Mutating a minibinder against a Lactobacillus porci mucin-binding protein

A phenylalanine ends the target chain shown here, an aromatic ring at one edge of a binding site made of strands and loops. The target is a mucin-binding protein from Lactobacillus porci, possibly just one domain of it. All structures and outcomes below come from computation rather than measurement, and real binding may differ.

Target sequence: LVHTYAKSSESKTITRTINYHKPDGSVETVTQPVELTRVVTIDNVDQSKQFDPWTTSQWEAKATPAIAGYTASQSSVAEMPVDGATQDQVVDVVYTADGQKAVVKIYDDTNGQLLRQASLTGKTSEAIDFSHVDASLKGF

Starting binder: QEEPDFPSEPVTVRRVYPLERDGRPFPVEFTDSTSTNPAIRRLARRTVREIFERNRPEYLAFLRRGHRPAIELEFRRAN

The two are predicted to dock like this:
Amino acid sequence: LVHTYAKSSESKTITRTINYHKPDGSVETVTQPVELTRVVTIDNVDQSKQFDPWTTSQWEAKATPAIAGYTASQSSVAEMPVDGATQDQVVDVVYTADGQKAVVKIYDDTNGQLLRQASLTGKTSEAIDFSHVDASLKGF
Amino acid sequence: QEEPDFPSEPVTVRRVYPLERDGRPFPVEFTDSTSTNPAIRRLARRTVREIFERNRPEYLAFLRRGHRPAIELEFRRAN
């Protein structure tokens, strides 16, 4: 009894999904699919199968899009090797409002003299409360 | 009539307050700005106007004495 063999190729896709949780509450999603393959050898006499190891690959690094006035929880999603044991991955990136400052200066423009200065602090897109800014020129 | 928001990018706005002559004020001047964003420009202009109007008699008296008040706003990250 002589065994003969057929060969075929099998594939699977392993995907990293990156969710960008935007400051407006929306989510933008990027996917990074990677295809791995392996050779399957089939015994034509008994239909048994033998599997070669999966190929290997990687998910490439992905820079996080900048949003002015916000800081991302991570600046990039790092490159990662992918092999036959790797499972799908989900990465959630969150943006946090930066601290912001408003500086008000009052000058006498005839001589460059600074007359008043005040500052306010808050977070990006937060309302600004000017009710306590002292911009009076009494005494000048 | 919504309150202004802290902008997401730095900007400097300078306004020289007018001598009221023939009812014509001087324009708002942007002397140093890294932004062309109209919303930030409107915020800065509104803020300067509100400061002036809240203190109008004092600013006009200052002008009448031969001085030139100028209001400068800077919006930047709080480091």
């Amino acid at each position: 009894l002589v065994h003969t063999y057929a060969k075929s190729s099998e594939s699977k896709t392993i995907t990293r999904t990156i969710n960008y949780h935007k400051p407006d509450g929306s989510v933008e999603t990027v996917t990074q699919p990677v295809e791995l393959t392996r050779v399957v050898t089939i015994d034509n006499v008994d239909q048994s199968k033998q599997f070669d190891p999966w190929t290997t690959s990687q998910w490439e690094a992905k820079a996080t899009p900048a949003i002015a006035g916000y800081t991302a929880s991570q600046s990039s999603v790092a490159e990662m090797p992918v092999d036959g044991a790797t499972q799908d991955q989900v990465v959630d990136v969150v943006y946090t409002a930066d601290g912001q400052k408003a500086v008000v200066k009052i000058y006498d423009d005839t001589n460059g003299q600074l007359l008043r200065q005040a500052s306010l602090t808050g977070k990006t897109s937060e309302a600004i409360d000017f009710s306590h800014v002292d911009a009076s020129l009494k005494g000048f | 009539q919504e309150e202004p928001d802290f902008p997401s990018e730095p900007v400097t706005v300078r306004r020289v307050y007018p001598l009221e002559r023939d009812g014509r004020p001087f324009p708002v001047e942007f002397t140093d700005s890294t932004s062309t964003n109209p919303a930030i420009r409107r915020l800065a202009r509104r803020t300067v106007r509100e400061i002036f109007e809240r203190n109008r008699p004092e600013y006009l008296a200052f002008l009448r004495r031969g001085h030139r008040p100028a209001i400068e706003l800077e919006f930047r990250r709080a480091n």

The binder has 79 residues, so higher numbers always belong to the target, and lower ones belong to the binder unless stated otherwise. Each variant is made from the incumbent, the best design so far, and compared with it. Mutations carry forward only when a variant becomes the incumbent.

1. Problem: Sort I71M/R76M into one of three bins: stronger binder, weaker binder or no change. Solution: No change is predicted. Both positions lie in the binder's third strand. M71 rests against I106 as the isoleucine does, while M76 keeps the backbone hydrogen bond to K101 and adds contact with K101 and V103. Backbone pairing needs no particular side chain, which may explain the tolerance.

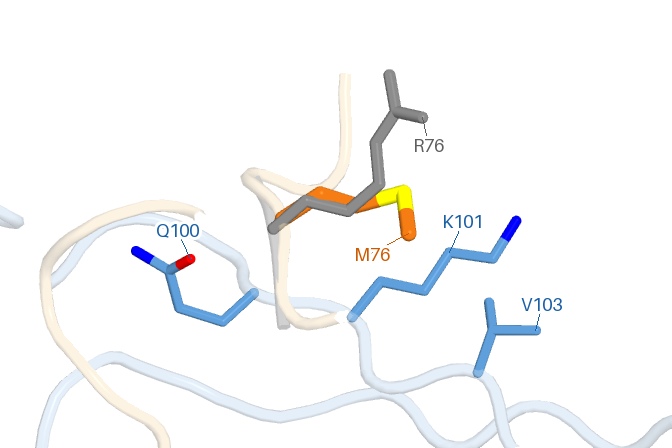
R76M beside target Q100, K101 and V103, with the old side chain in gray, the new one in orange and target residues in blue. Only one of the repeated predictions is pictured each time, with dashes for its possible hydrogen bonds; the text follows the consensus of the predictions, so the two can differ.

2. Problem: How does F6V/Y59D affect recognition of the target? Solution: Predicted recognition suffers. F6, in the binder's opening loop, nestles among Q100, A102, L120, G122, I128 and their neighbours, with backbone hydrogen bonds to S125 and E126. Valine reaches only Q100. On the helix, D59 loses the tyrosine's contact with I106 and puts a charge beside nonpolar L137. Either lost ring could be responsible.

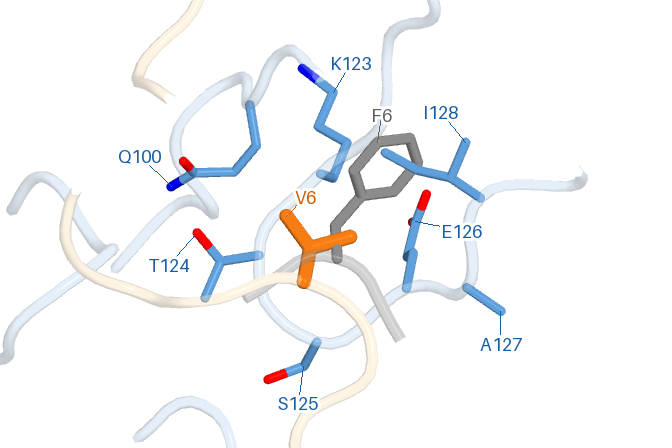
F6V with target Q100 and K123 through I128.

3. Problem: True or false: relative to the incumbent, F6I/A78N would favor binding. Solution: False; it is predicted to disfavor binding. Near the binder's tail, N78 preserves the alanine's contacts with G99 and Q100. I6, however, merely grazes Q100 and T124, and the backbone bond from P4 to I128 disappears. Position 6 is the likelier cause, suggesting that a branched hydrophobic group cannot replace the flat ring.

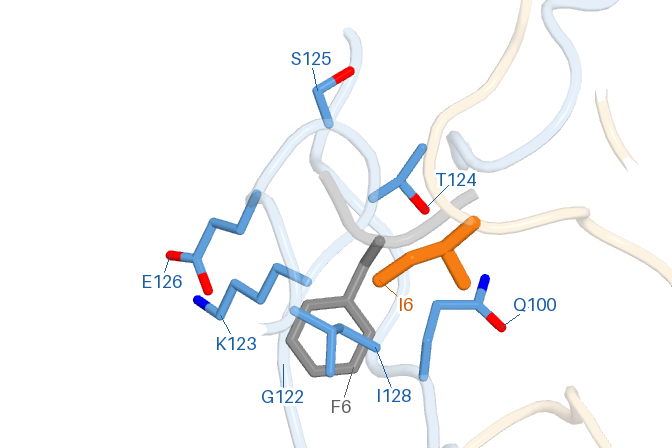
F6I with target Q100, G122 through E126, and I128.

4. Problem: If the incumbent acquires L73M, which way does binding move? Solution: Probably nowhere; the prediction stays flat. The flexible methionine, in the third strand, keeps the leucine's contact with V104 and also reaches F130, while the opening loop loses some contacts. Either nonpolar side chain appears to suit this patch.

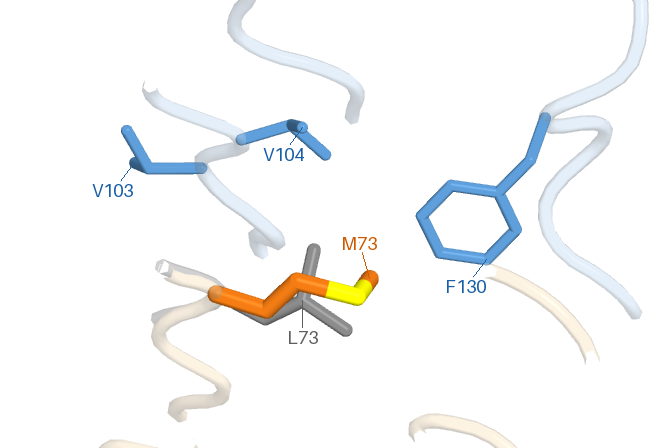
L73M with target V103, V104 and F130.

5. Problem: Does E58D belong under stronger binder, weaker binder or no change? Solution: Stronger binder, by prediction, and it becomes the incumbent. The shorter acid on the helix still lies against L137 and K138 but gives up hydrogen bonds to S136 and the L137 backbone. Nearby, N55 now meets S136. The helix may sit more comfortably, although the contacts do not clearly explain the gain.

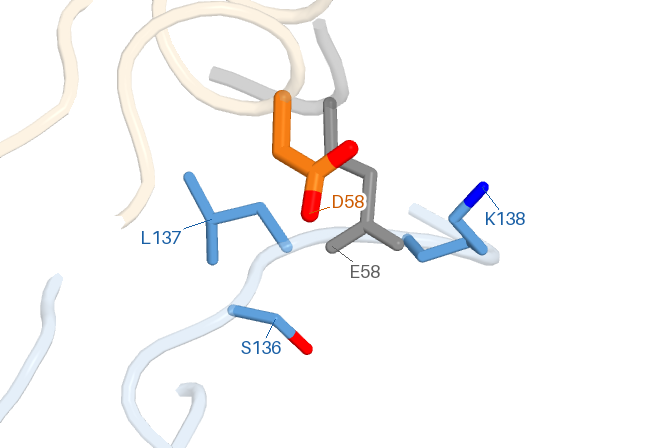
E58D with target S136, L137 and K138.

6. Problem: What does D58E/R65E do to recognition? Solution: Modelled recognition suffers. E58 recovers its hydrogen bonds and forms a salt bridge with K138, but E65, further along the helix, loses the arginine's hydrogen bond to the F140 backbone. An acid cannot donate that bond. Since this variant also undoes a favorable mutation, the cost of R65E alone is unknown.

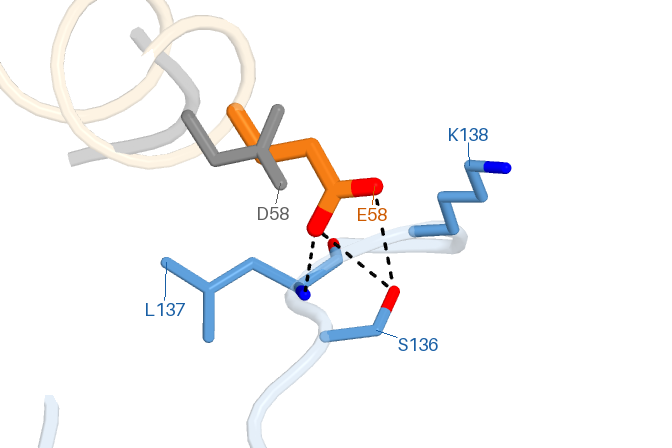
D58E with target S136, L137 and K138.

7. Problem: True or false: F6Q/R76I would favor binding over the incumbent. Solution: False; predicted binding is far worse. I76 keeps the backbone bond to K101 and removes a positive charge near that lysine, which seems harmless. Q6 makes no lasting contact with the target, and P4 loses its hold on I128 and F130. The polar amide probably cannot anchor the loop as the ring does.

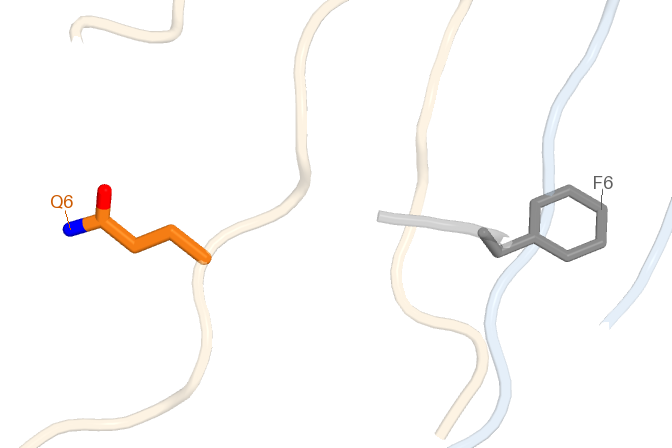
F6Q, with the old binder overlaid on the new pose and no target residue near enough to draw.

8. Problem: Suppose the incumbent acquires R14E/R54M. Where does binding go? Solution: Downward, the model suggests. On the helix, M54 fits more closely against F130 and S131 than the arginine does. In the first strand, E14 loses the salt bridge to D109, and R68 loses its own as well, although R15 forms a new one. Reversing a charge near this target acid plausibly outweighs the added packing.

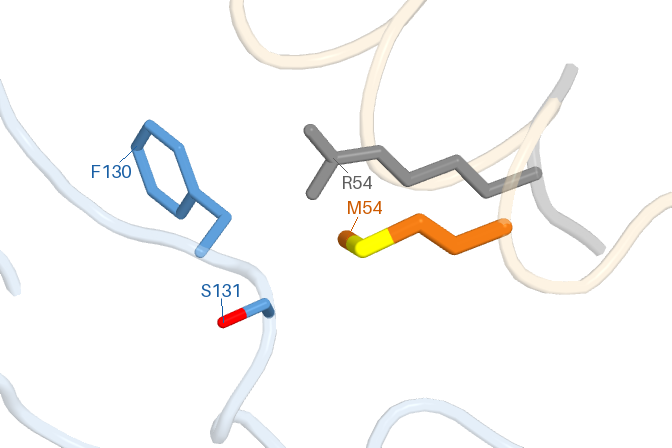
R54M with target F130 and S131.

9. Problem: Sort P69I as a stronger binder, a weaker binder or no change. Solution: No change is expected. The proline at the start of the third strand only brushes Y107 and L137, whereas isoleucine settles against L137. That nonpolar match may be offset elsewhere, since F6 loses contact with K101 and A102.

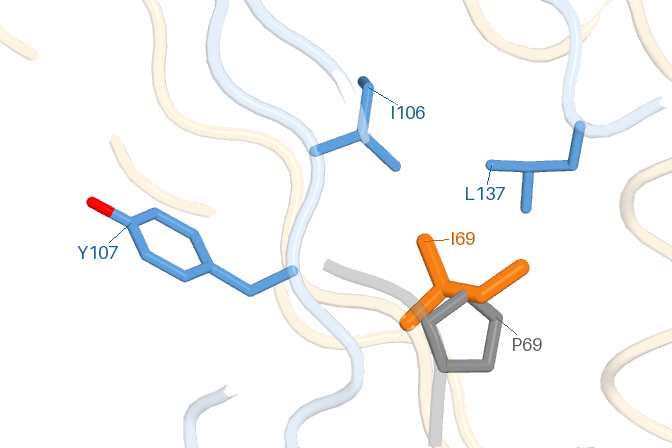
P69I with target I106, Y107 and L137.

10. Problem: How is recognition affected by N55D/R77Y? Solution: It suffers in the prediction. On the helix, D55 keeps only a faint version of the asparagine's contact with S136. At the end of the third strand, Y77 lies against D98 and Q100 but cannot reproduce the arginine's salt bridge to D98. Both mutations make the binder more negative, and either may contribute.

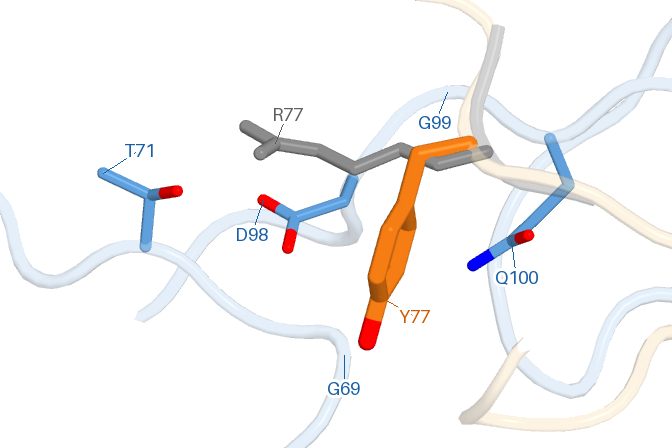
R77Y with target G69, T71, D98, G99 and Q100.

11. Problem: True or false: D5R/F62Y would favor binding relative to the incumbent. Solution: True, as modelled, and this variant takes over as incumbent. In the opening loop, R5 replaces an acid beside E126, hydrogen bonds to the S125 backbone and reaches A127. On the helix, Y62 keeps the ring's contacts with D108, L115, L137 and F140, and adds a hydrogen bond to D108. This variant cannot apportion the credit.

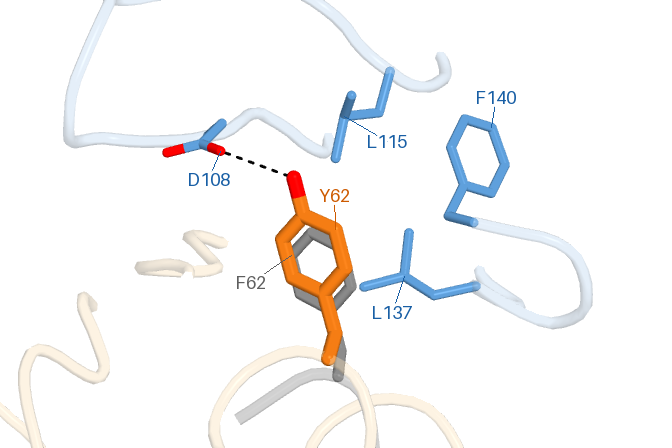
F62Y with target D108, L115, L137 and F140.

12. Problem: Were the incumbent to acquire I40A/T47A, which way would binding move? Solution: Probably nowhere, according to the prediction. Helix position 40 has no persistent target contact with either side chain. A47 loses most of the threonine's contact with F130, but E50, I51 and R54 now meet that ring, perhaps compensating.

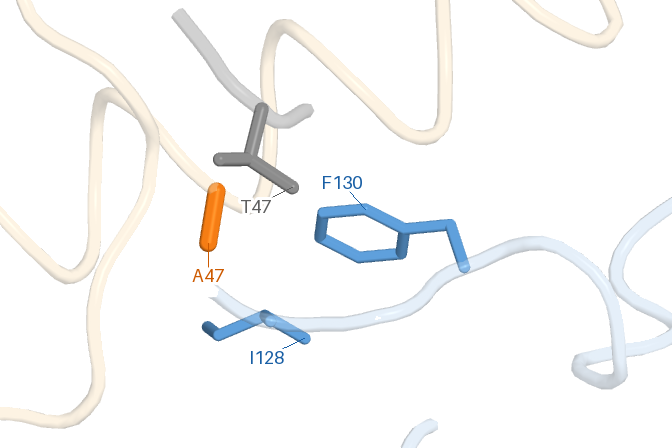
T47A with target I128 and F130.

13. Problem: Which bin fits R24K/R77P: stronger binder, weaker binder or no change? Solution: Weaker binder, by prediction. Loop position 24 stays positive and off the interface. P77 gives up the D98 salt bridge and only skims G99, Q100 and K101. Proline also constrains a strand's backbone, so position 77 is the more likely cause.

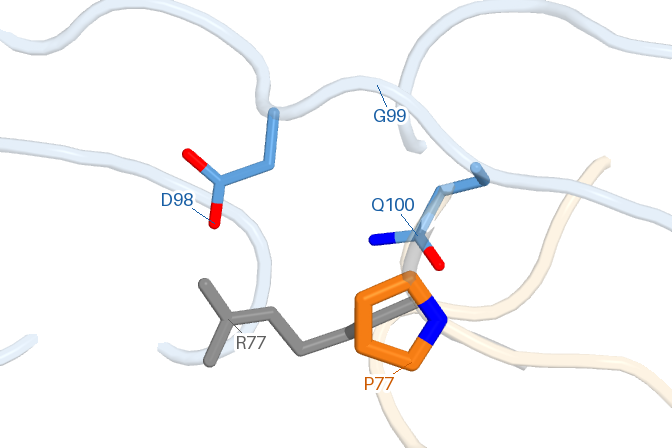
R77P with target D98, G99 and Q100.

14. Problem: What effect does Y17L have on recognition? Solution: Computed recognition suffers. Neither side chain at this loop position makes sustained contact with the target, so direct contacts do not explain the result. The tyrosine may support the binder's own shape.

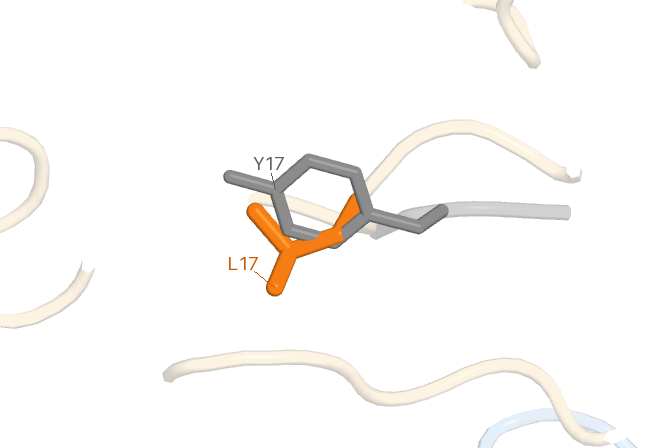
Y17L, with no target residue near enough to draw.

15. Problem: True or false: L19A would favor binding compared with the incumbent. Solution: False; binding is predicted to be essentially unaffected. This loop position is off the interface before and after, and trimming its side chain leaves the other contacts as they are.

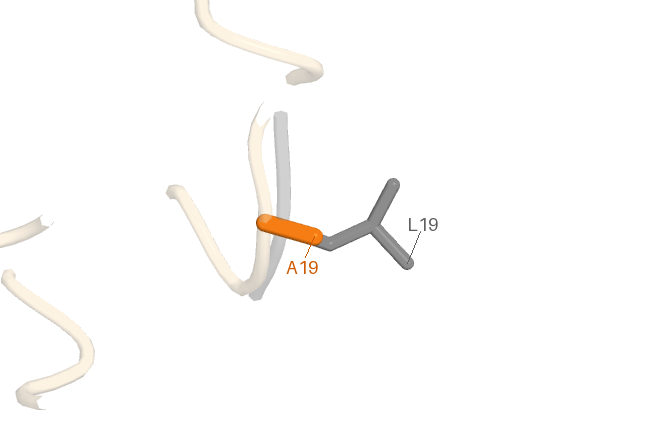
L19A, with no target residue in drawing range.

16. Problem: Imagine the incumbent with F6T. Which direction does binding take? Solution: Steeply downward in the prediction. T6 keeps the backbone bonds to S125 and E126 and adds hydrogen bonds to the backbones of K123 and E126, yet no longer reaches K101, L120, T121 or G122. This single mutation isolates position 6 and suggests that extra polar bonds cannot make up for a vacated pocket.

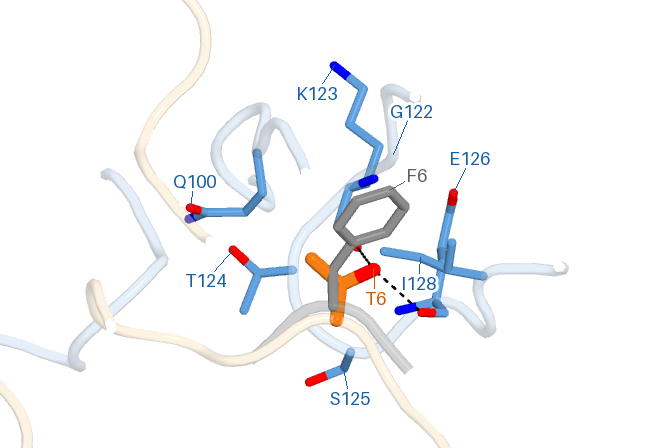
F6T with target Q100, G122 through E126, and I128.

17. Problem: Classify P18R as a stronger binder, a weaker binder or no change. Solution: The prediction shows no change. Neither proline nor arginine engages the target from this loop position, so the added charge apparently finds no partner there.

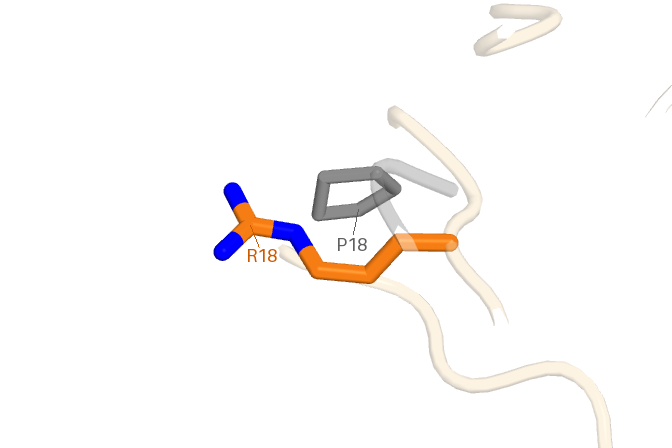
P18R, with no target residue close enough to show.

18. Problem: How does recognition respond to R5V/Y62F? Solution: Predicted recognition looks essentially the same. V5 and F62 keep their neighbours but lose the hydrogen bonds to S125 and D108, respectively. Those bonds therefore seem dispensable. The gain in variant 11 may owe more to removing D5 from beside acidic E126, though no variant tests that alone.

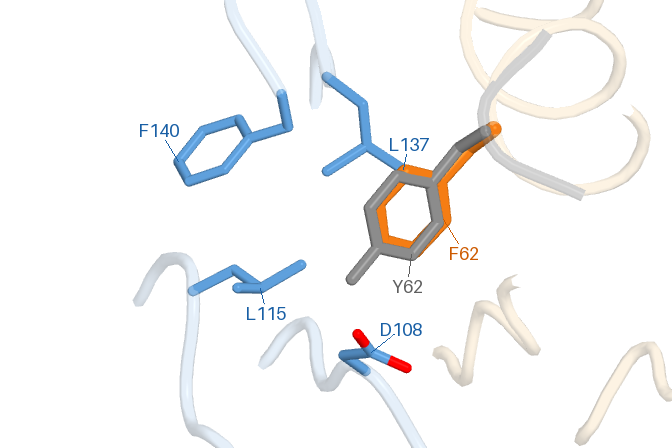
Y62F with target D108, L115, L137 and F140.

19. Problem: True or false: against the incumbent, E74Y/R77Y would favor binding. Solution: False; it is expected to disfavor binding. In the third strand, Y74 keeps the backbone bond to V103 and adds contact with V103 and K105. Y77 touches Q100 but loses the D98 salt bridge. That loss recurs in variants 10 and 13, making it a likely cause, although it always accompanies another mutation.

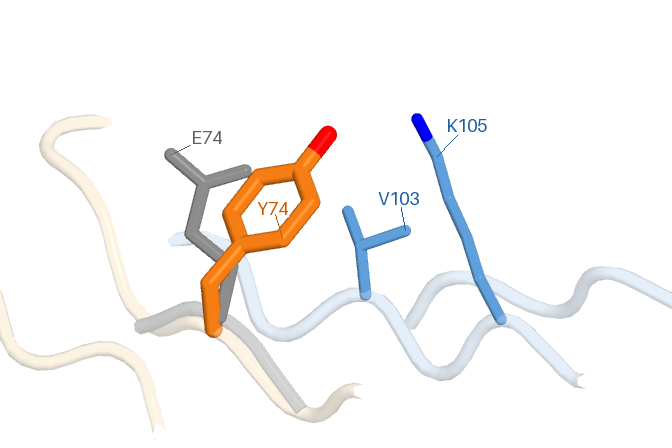
E74Y with target V103 and K105.

The best design overall is variant 11, carrying D5R/E58D/F62Y. It is predicted to bind far better than the starting design, with a confidently modelled interface.

Final binder: QEEPRFPSEPVTVRRVYPLERDGRPFPVEFTDSTSTNPAIRRLARRTVREIFERNRPDYLAYLRRGHRPAIELEFRRAN

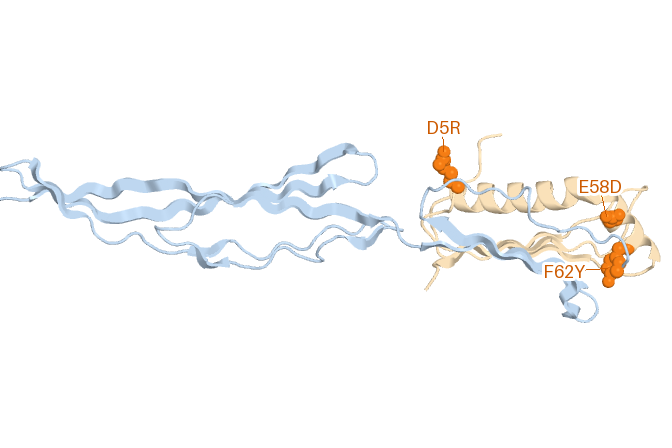
The whole final complex, with the target pale blue, the binder pale orange and the side chains that differ from the start as orange spheres.

The predictions favor, above all, phenylalanine at binder position 6, filling the pocket around Q100, L120, G122 and I128. Every variant with a smaller or polar replacement fares worse. They also favor keeping the third strand's backbone paired with the target from G99 to Y107, where methionine is tolerated at positions 71, 73 and 76. On the helix, the favored design has the shorter acid D58 beside L137 and K138, Y59 against I106 and L137, and an aromatic ring at 62 beside L115 and F140.

Less certainly, the predictions favor arginine at 77 opposite D98, positive charge near D109, R65 by the F140 backbone, and arginine or valine rather than aspartate at 5. They argue against losing the ring at 6, trading salt bridges for more packing, and assuming that a residue off the interface, such as Y17, is free to change.